# Side-chain changes in a nanobody designed against an archaeal acetyltransferase

Target, an archaeal ribosomal-protein-alanine N-acetyltransferase: MFSVIKIASETLTEQYNPSLFNYFYETYPQGFLVAEKAHKIIGFIVGVKTSINSARILMLSVSKPYRRQKIGSTLLKQFIEQITKEHIRNITLEVRTKNHEAIKFYEKHDFKITNKITKFYQNGEDAYIMEKTLF

Starting nanobody: QVQLQESGGGLVQAGGSLRLSCAASGFIFSNPLMGWYRQAPGKEREFVAAILNGEPPGYADSVKGRFTISRDNAKNTVYLQMNSLKPEDTAVYYCAAFLVTVAETEEYWGQGTQVTVSS

Backbone model:
């Protein structure tokens, strides 16, 4: 159980201020959700719209001390709920082929492997594309 | 190995324009998030603009309407067109590239190019 899931605000992005978060906040704030406990961000999910009907998850992260408390599942479910209101029908992500734990996590949420990109990562490792059809 | 090379900085009078370029090489994956950040003396580095292929560009509020980011994928180059420049825009401008996936982010930075706007 965690304290709060909310759409990121300008104040939270300034307070947390990693190099990437400004872009996500400015381009698609509805796809930028944070989990907060005691006024600290303990997890987040970031996605973008890739077309009128499609979205892509770019990042889903939960701080190490707070893992295995369903925070990641809750962030994902809230993200899907948010984009469904915007008529998104398809959602994709990329995940390292060797990251079996992440793959199992997304399969549990009805994502399926649909493609493989060779040499996706800088060290030459491959990625799977995983997809979920919403409606 | 990833390399980012900025160019186009210089001295310009207030109200003038400059175009920065960032040539990128060494990416195995061809769709990084590319952006510009700046750092004025005594201040923290701040976001200016970024672009991801297939998405709208993003801008900091302080530059919206004056700056335009664009990308030429054939040249692996990102541009920042800076119009209506103000003395407050004086900073070192850094190009950055981010490889973003659900579990990890890799970030790369150029060496920076100086932009000086005189009043």
């Amino acid at each position: 159980m965690f304290s709060v899931i909310k759409i990121a605000s300008e104040t939270l992005t300034e307070q947390y201020n990693p190099s990437l978060f400004n872009y996500f906040y400015e381009t698609y704030p509805q796809g930028f959700l944070v989990a907060e406990k005691a006024h600290k961000i303990i997890g987040f999910i970031v996605g973008v719209k890739t077309s009128i009907n499609s979205a892509r998850i770019l990042m889903l992260s939960v701080s190490k001390p707070y893992r295995r408390q369903k925070i990641g599942s809750t962030l994902l479910k809230q993200f899907i709920e948010q984009i469904t209101k915007e008529h998104i029908r398809n959602i994709t992500l990329e995940v390292r082929t060797k990251n079996h734990e992440a793959i199992k996590f997304y399969e549990k949420h009805d994502f399926k492997i649909t493609n493989k990109i060779t040499k996706f990562y800088q060290n030459g490792e491959d990625a799977y594309i995983m997809e979920k059809t919403l409606f | 190995q990833v390399q980012l090379q900025e160019s186009g900085g210089g001295l310009v009078q207030a109200g003038g324009s400059l175009r920065l370029s960032c040539a990128a090489s060494g990416f195995i994956f061809s769709n990084p998030l590319m952006g510009w950040y700046r750092q004025a003396p005594g201040k923290e580095r701040e976001f200016v603009a970024a672009i991801l292929n297939g998405e709208p560009p993003g801008y900091a509020d302080s530059v919206k309407g004056r700056f335009t980011i664009s990308r030429d994928n054939a040249k692996n180059t990102v541009y920042l067109q800076m119009n209506s420049l103000k003395p407050e825009d004086t900073a070192v401008y850094y190009c950055a590239a981010f490889l973003v996936t659900v579990a990890e982010t890799e970030e790369y930075w150029g060496q920076g190019t100086q932009v000086t706007v005189s009043s």

The site spanned a helical stretch of the target (Ser19 to Thr27), several strands (including Val48, Leu58 and Arg96), and a loop bearing Phe120, Tyr121 and Gln122. Numbering is sequential along each chain and follows no antibody scheme.

All structures and binding effects were predicted by computation, and none was measured. Each variant was compared with the parent sequence, meaning the best design up to that point.

## CDR3 between the helix and the loop

The mutation Thr105Ile replaced a CDR3 threonine that rested against target Leu20. Predicted binding was reduced, and the variant could not be placed reliably on the target. Isoleucine might seem a natural partner for leucine, but it may have been too bulky here.

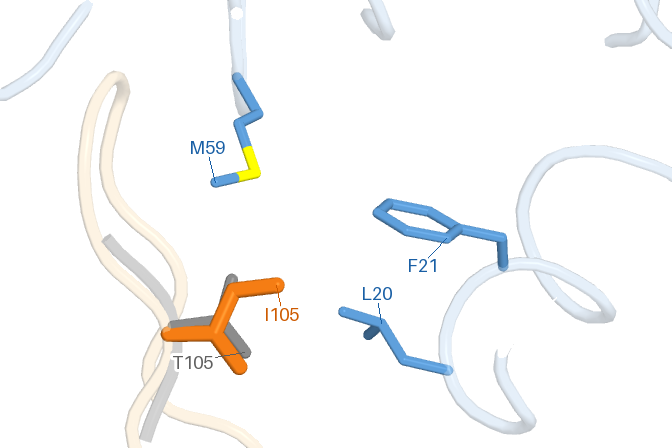
Thr105Ile, with the old side chain in gray, the new one in orange, and target Leu20, Phe21 and Met59 in blue. Only one of the repeated predictions is pictured each time, with dashes for its possible hydrogen bonds; a bond that most other predictions lack is treated as absent in the text.

Tyr108His changed a ring that lay against target Gln122. Predicted binding was unchanged, so the parent sequence stayed. Histidine kept the contact, suggesting that a smaller ring could do the same job. Hydrogen bonds appeared elsewhere along CDR3 without a net benefit.

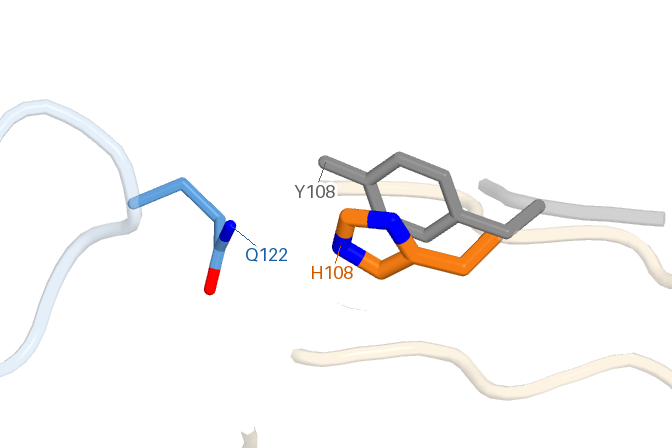
Tyr108His beside target Gln122.

Phe98Leu removed an aromatic ring that touched Ser19 and Leu20 in the target helix. The mutation was predicted to be damaging, and no dependable model of the complex emerged. Leucine is also hydrophobic, so the size or flat shape of phenylalanine probably mattered.

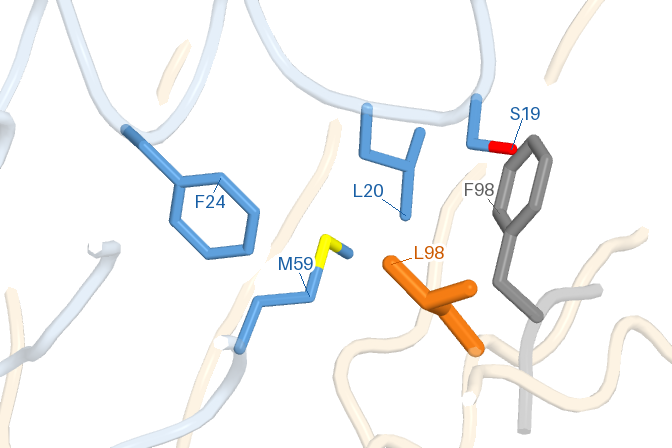
Phe98Leu with target Ser19, Leu20, Phe24 and Met59.

Thr101Asp put a negative charge where threonine met target Phe120 and Tyr121. It was predicted to be tolerated but was not carried forward. Aspartate stayed against Tyr121 and hydrogen-bonded to it, while losing contact with Phe120. The gain and loss may have cancelled.

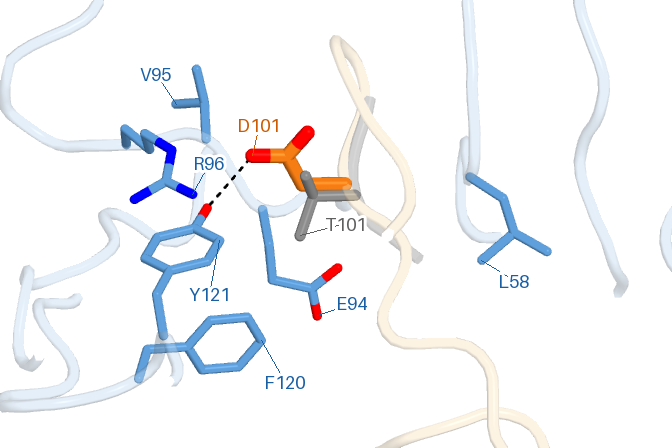
Thr101Asp with target residues including Glu94, Arg96, Phe120 and Tyr121.

## CDR2 and the glutamates of CDR3

In CDR2, Leu52Glu altered a side chain that leaned on target Leu58. Predicted binding was reduced, with no clear bound arrangement. A likely reason is the cost of stripping water from a carboxylate to set it against a hydrophobic surface.

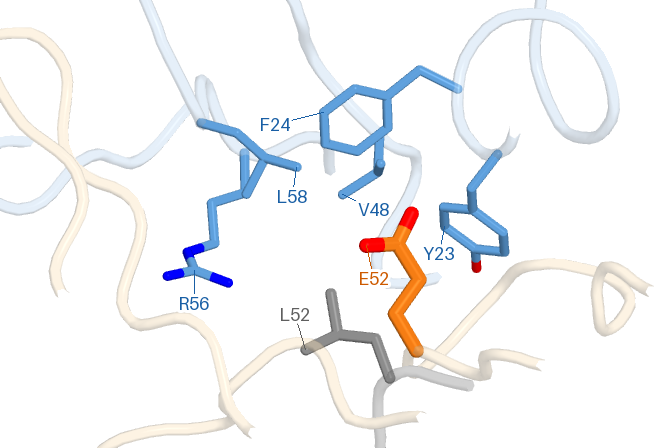
Leu52Glu among target Tyr23, Phe24, Val48, Arg56 and Leu58.

Glu104Trp replaced the CDR3 glutamate that formed a salt bridge with target Arg96. This was predicted to be damaging, and the nanobody's position became uncertain. Tryptophan can stack against arginine, but it apparently could not substitute for the charge pair.

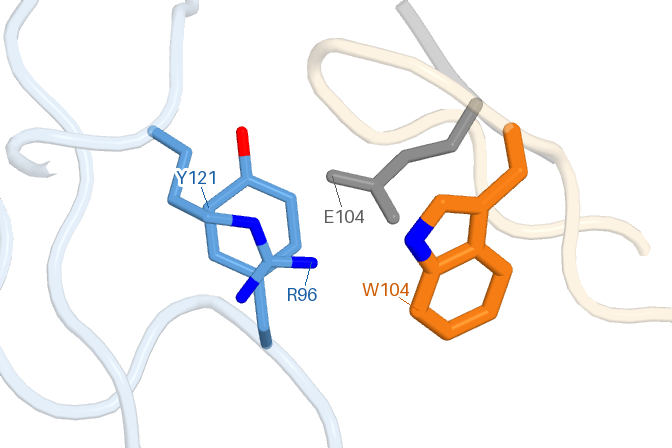
Glu104Trp laid onto the earlier design's pose, with target Arg96 and Tyr121.

Glu106Asp shortened an acidic side chain that touched target Gln122. Predicted binding was reduced, and the complex was too uncertain to interpret. Since the charge was preserved, the result suggests that glutamate's reach mattered.

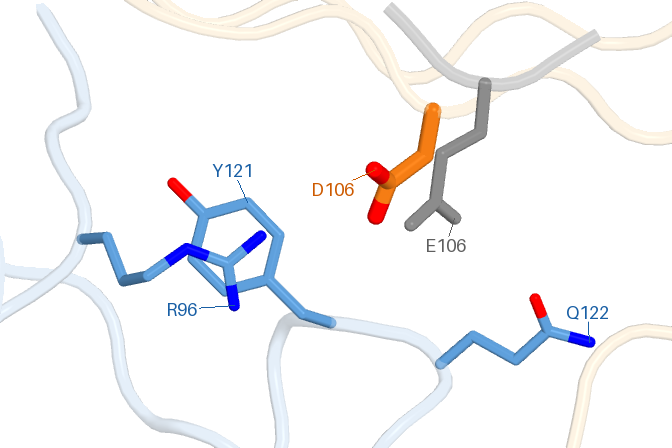
Glu106Asp near target Arg96, Tyr121 and Gln122.

Ala50Lys lengthened a CDR2 residue whose methyl group sat against target Tyr23. The change was predicted to be damaging and gave no trustworthy placement. A long, charged side chain probably did not fit where alanine had.

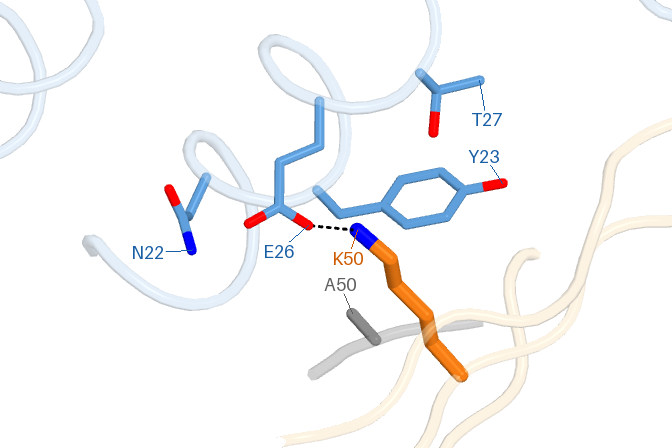
Ala50Lys with target Asn22, Tyr23, Glu26 and Thr27.

Glu104Gly removed the side chain that paired with target Arg96. Predicted binding was reduced, and the model did not settle on a binding mode. Glycine may have loosened CDR3, but the loss of the salt bridge is the simplest explanation covering both glycine and tryptophan.

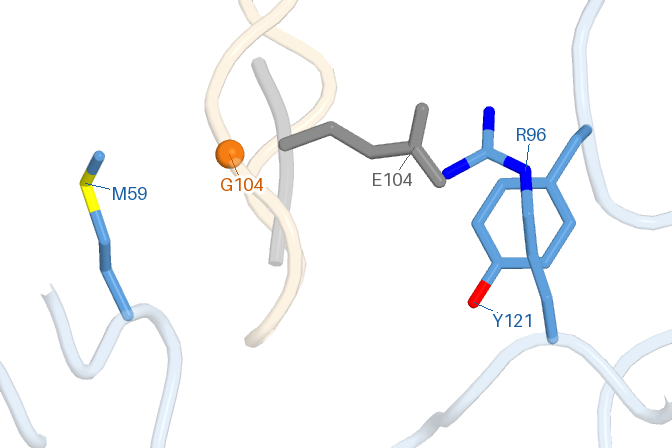
Glu104Gly with target Met59, Arg96 and Tyr121.

## Around the target's Phe120 loop

Asn31Tyr enlarged a CDR1 residue that only grazed target Arg56. Predicted binding was improved, and this variant became the parent sequence. The tyrosine lay against target Glu94, Ile117 and Phe120, probably covering surface that asparagine could not reach. In CDR3, Thr101 gained a hydrogen bond to target Tyr121 and Val102 gained a backbone hydrogen bond with target Glu94. Nanobody Ile28 lost its contact with target Lys119.

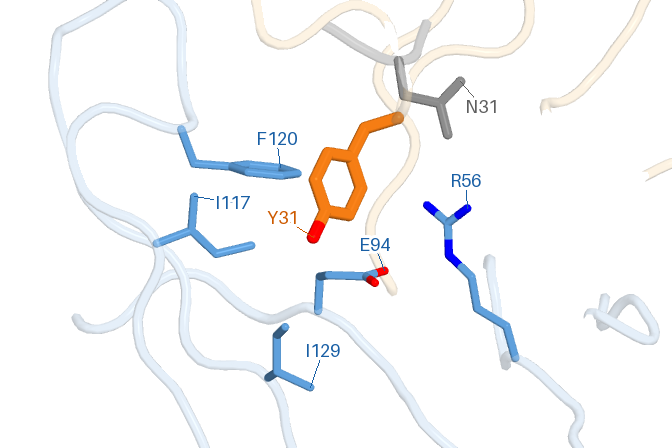
Asn31Tyr with target Arg56, Glu94, Ile117, Phe120 and Ile129.

Tyr31Ile exchanged that ring, with its contacts to target Glu94, Ile117 and Phe120, for a branched aliphatic group. It was predicted to be damaging, so Tyr31 was retained. Isoleucine made no consistent contact with the target. Hydrophobicity alone seemed insufficient, as both shorter side chains missed the patch that tyrosine covered.

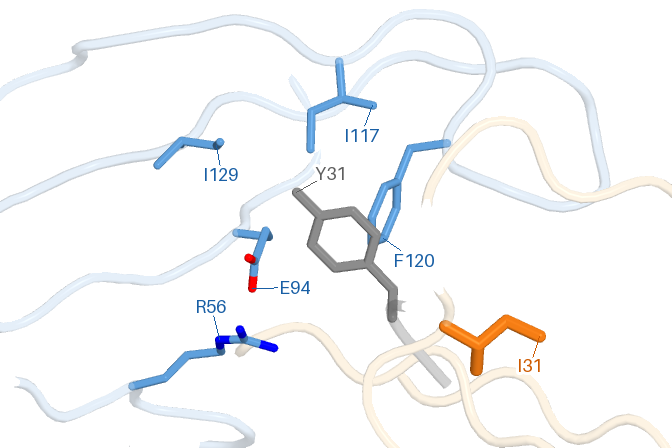
Tyr31Ile with target Arg56, Glu94, Ile117, Phe120 and Ile129.

Glu106Trp replaced a glutamate that, in this parent sequence, formed a salt bridge with target Arg96, touched Tyr121 and Gln122, and hydrogen-bonded to the Gln122 backbone. Predicted binding was greatly reduced, and no credible complex was obtained. Together with the aspartate variant, this suggested a need for an acidic group at the length glutamate provides.

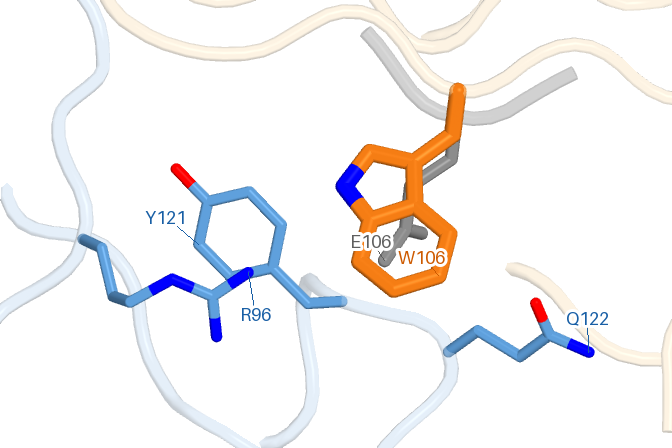
Glu106Trp near target Arg96, Tyr121 and Gln122.

Pro32Tyr changed a CDR1 proline that had no persistent contact with the target. Predicted binding was greatly improved, and the mutation joined Tyr31 in the parent sequence. The new ring merely brushed target Phe120 and Gln122, so its contacts did not explain the size of the gain.

Elsewhere, the backbone of nanobody Tyr31 gained a hydrogen bond to target Arg56, and framework contacts around target Ser19 rearranged. Nanobody Asp61 also no longer sat close to the like-charged target Glu26. Removing proline's backbone constraint may have let the nanobody seat differently, although no variant separated that effect from adding tyrosine.

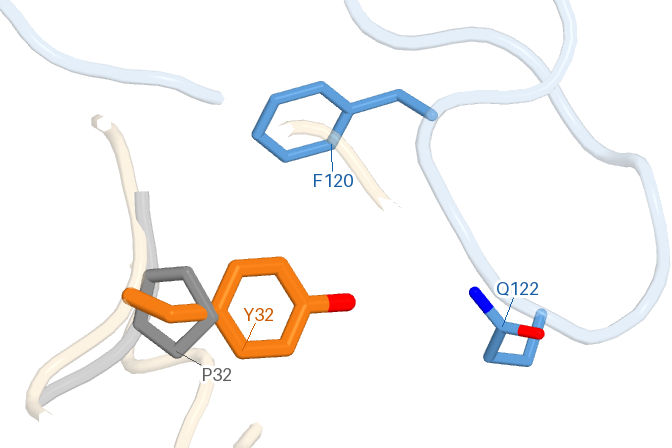
Pro32Tyr beside target Phe120 and Gln122.

## The CDR2 turn and the flank of CDR3

Glu55Gln neutralized a CDR2 residue that touched target Val48 and hydrogen-bonded to Thr27 and the Lys49 backbone. It was predicted to be advantageous and was carried forward. Glutamine kept the same interactions, and nanobody Leu33 gained contact with target Phe24. The local contacts did not explain the improvement, but an amide may make those hydrogen bonds at a lower cost of shedding water.

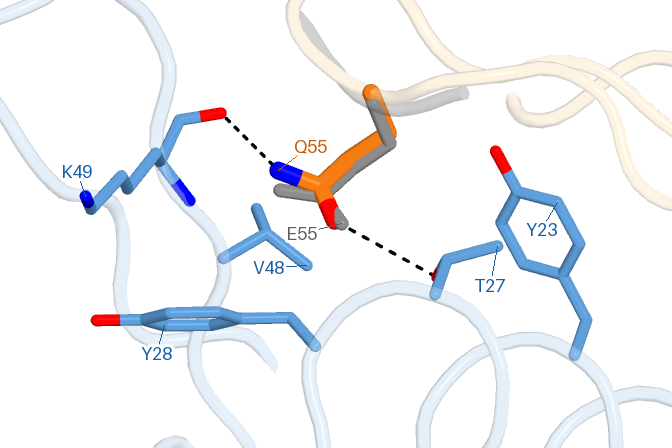
Glu55Gln with target Tyr23, Thr27, Tyr28, Val48 and Lys49.

Gly54Trp added a large ring system where glycine had only skimmed target Lys49 and Thr50. Predicted binding was unchanged, and glycine stayed. Tryptophan spread over the target from Lys49 to Ile52, but the added contact may have been offset by the loss of glycine's backbone freedom.

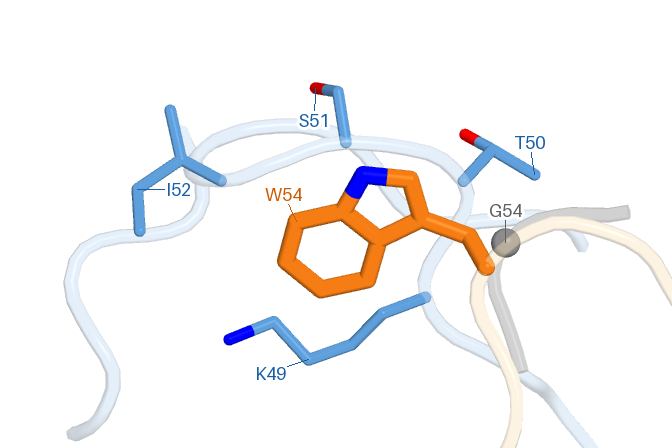
Gly54Trp along target Lys49, Thr50, Ser51 and Ile52.

Thr105Val swapped a hydroxyl for a methyl group on a residue that now made only glancing contact with target Gln15 and Met59. It was predicted to be tolerated and was not adopted. Valine rested against target Tyr16. Because valine is close to threonine in size, the result pointed to bulk as isoleucine's problem, though the two were tried in different parent sequences.

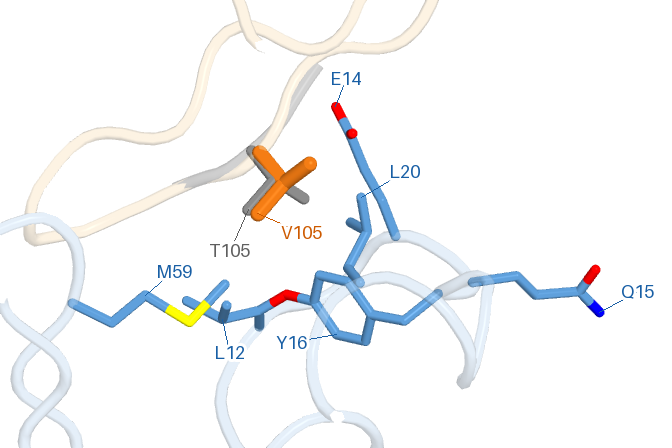
Thr105Val with target residues including Gln15, Tyr16, Leu20 and Met59.

## The whole interface

The best design combined Asn31Tyr, Pro32Tyr and Glu55Gln. Its predicted binding was greatly improved over the start, and its interface was modelled with confidence.

Final nanobody: QVQLQESGGGLVQAGGSLRLSCAASGFIFSYYLMGWYRQAPGKEREFVAAILNGQPPGYADSVKGRFTISRDNAKNTVYLQMNSLKPEDTAVYYCAAFLVTVAETEEYWGQGTQVTVSS

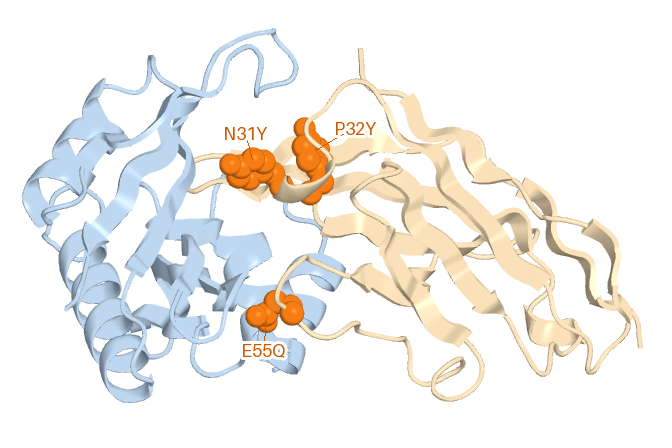
The final complex, with the target in pale blue, the nanobody in pale orange, and the side chains that differ from the start as orange spheres.

In CDR1, the predictions favored tyrosine at position 31, long enough to reach target Ile117 and Phe120, and tyrosine over proline at 32. Against the target helix and neighboring strands, they favored a small residue at nanobody position 50, a hydrophobic one at 52, a neutral hydrogen-bonding amide at 55 and an aromatic ring at 98. They also favored glutamates at 104 and 106, facing target Arg96 and the loop around Tyr121. Nanobody Val100 and Val102 lay on the target strands in the model but were never varied.

The changes to avoid, according to the predictions, were lysine at 50, an acid at 52, smaller aliphatic groups at 31 or 98, extra bulk at 105, and replacement of either CDR3 glutamate. Positions 54, 101 and 108 accepted the substitutions tried, as did 105 with valine, but new contacts there did not by themselves improve predicted binding.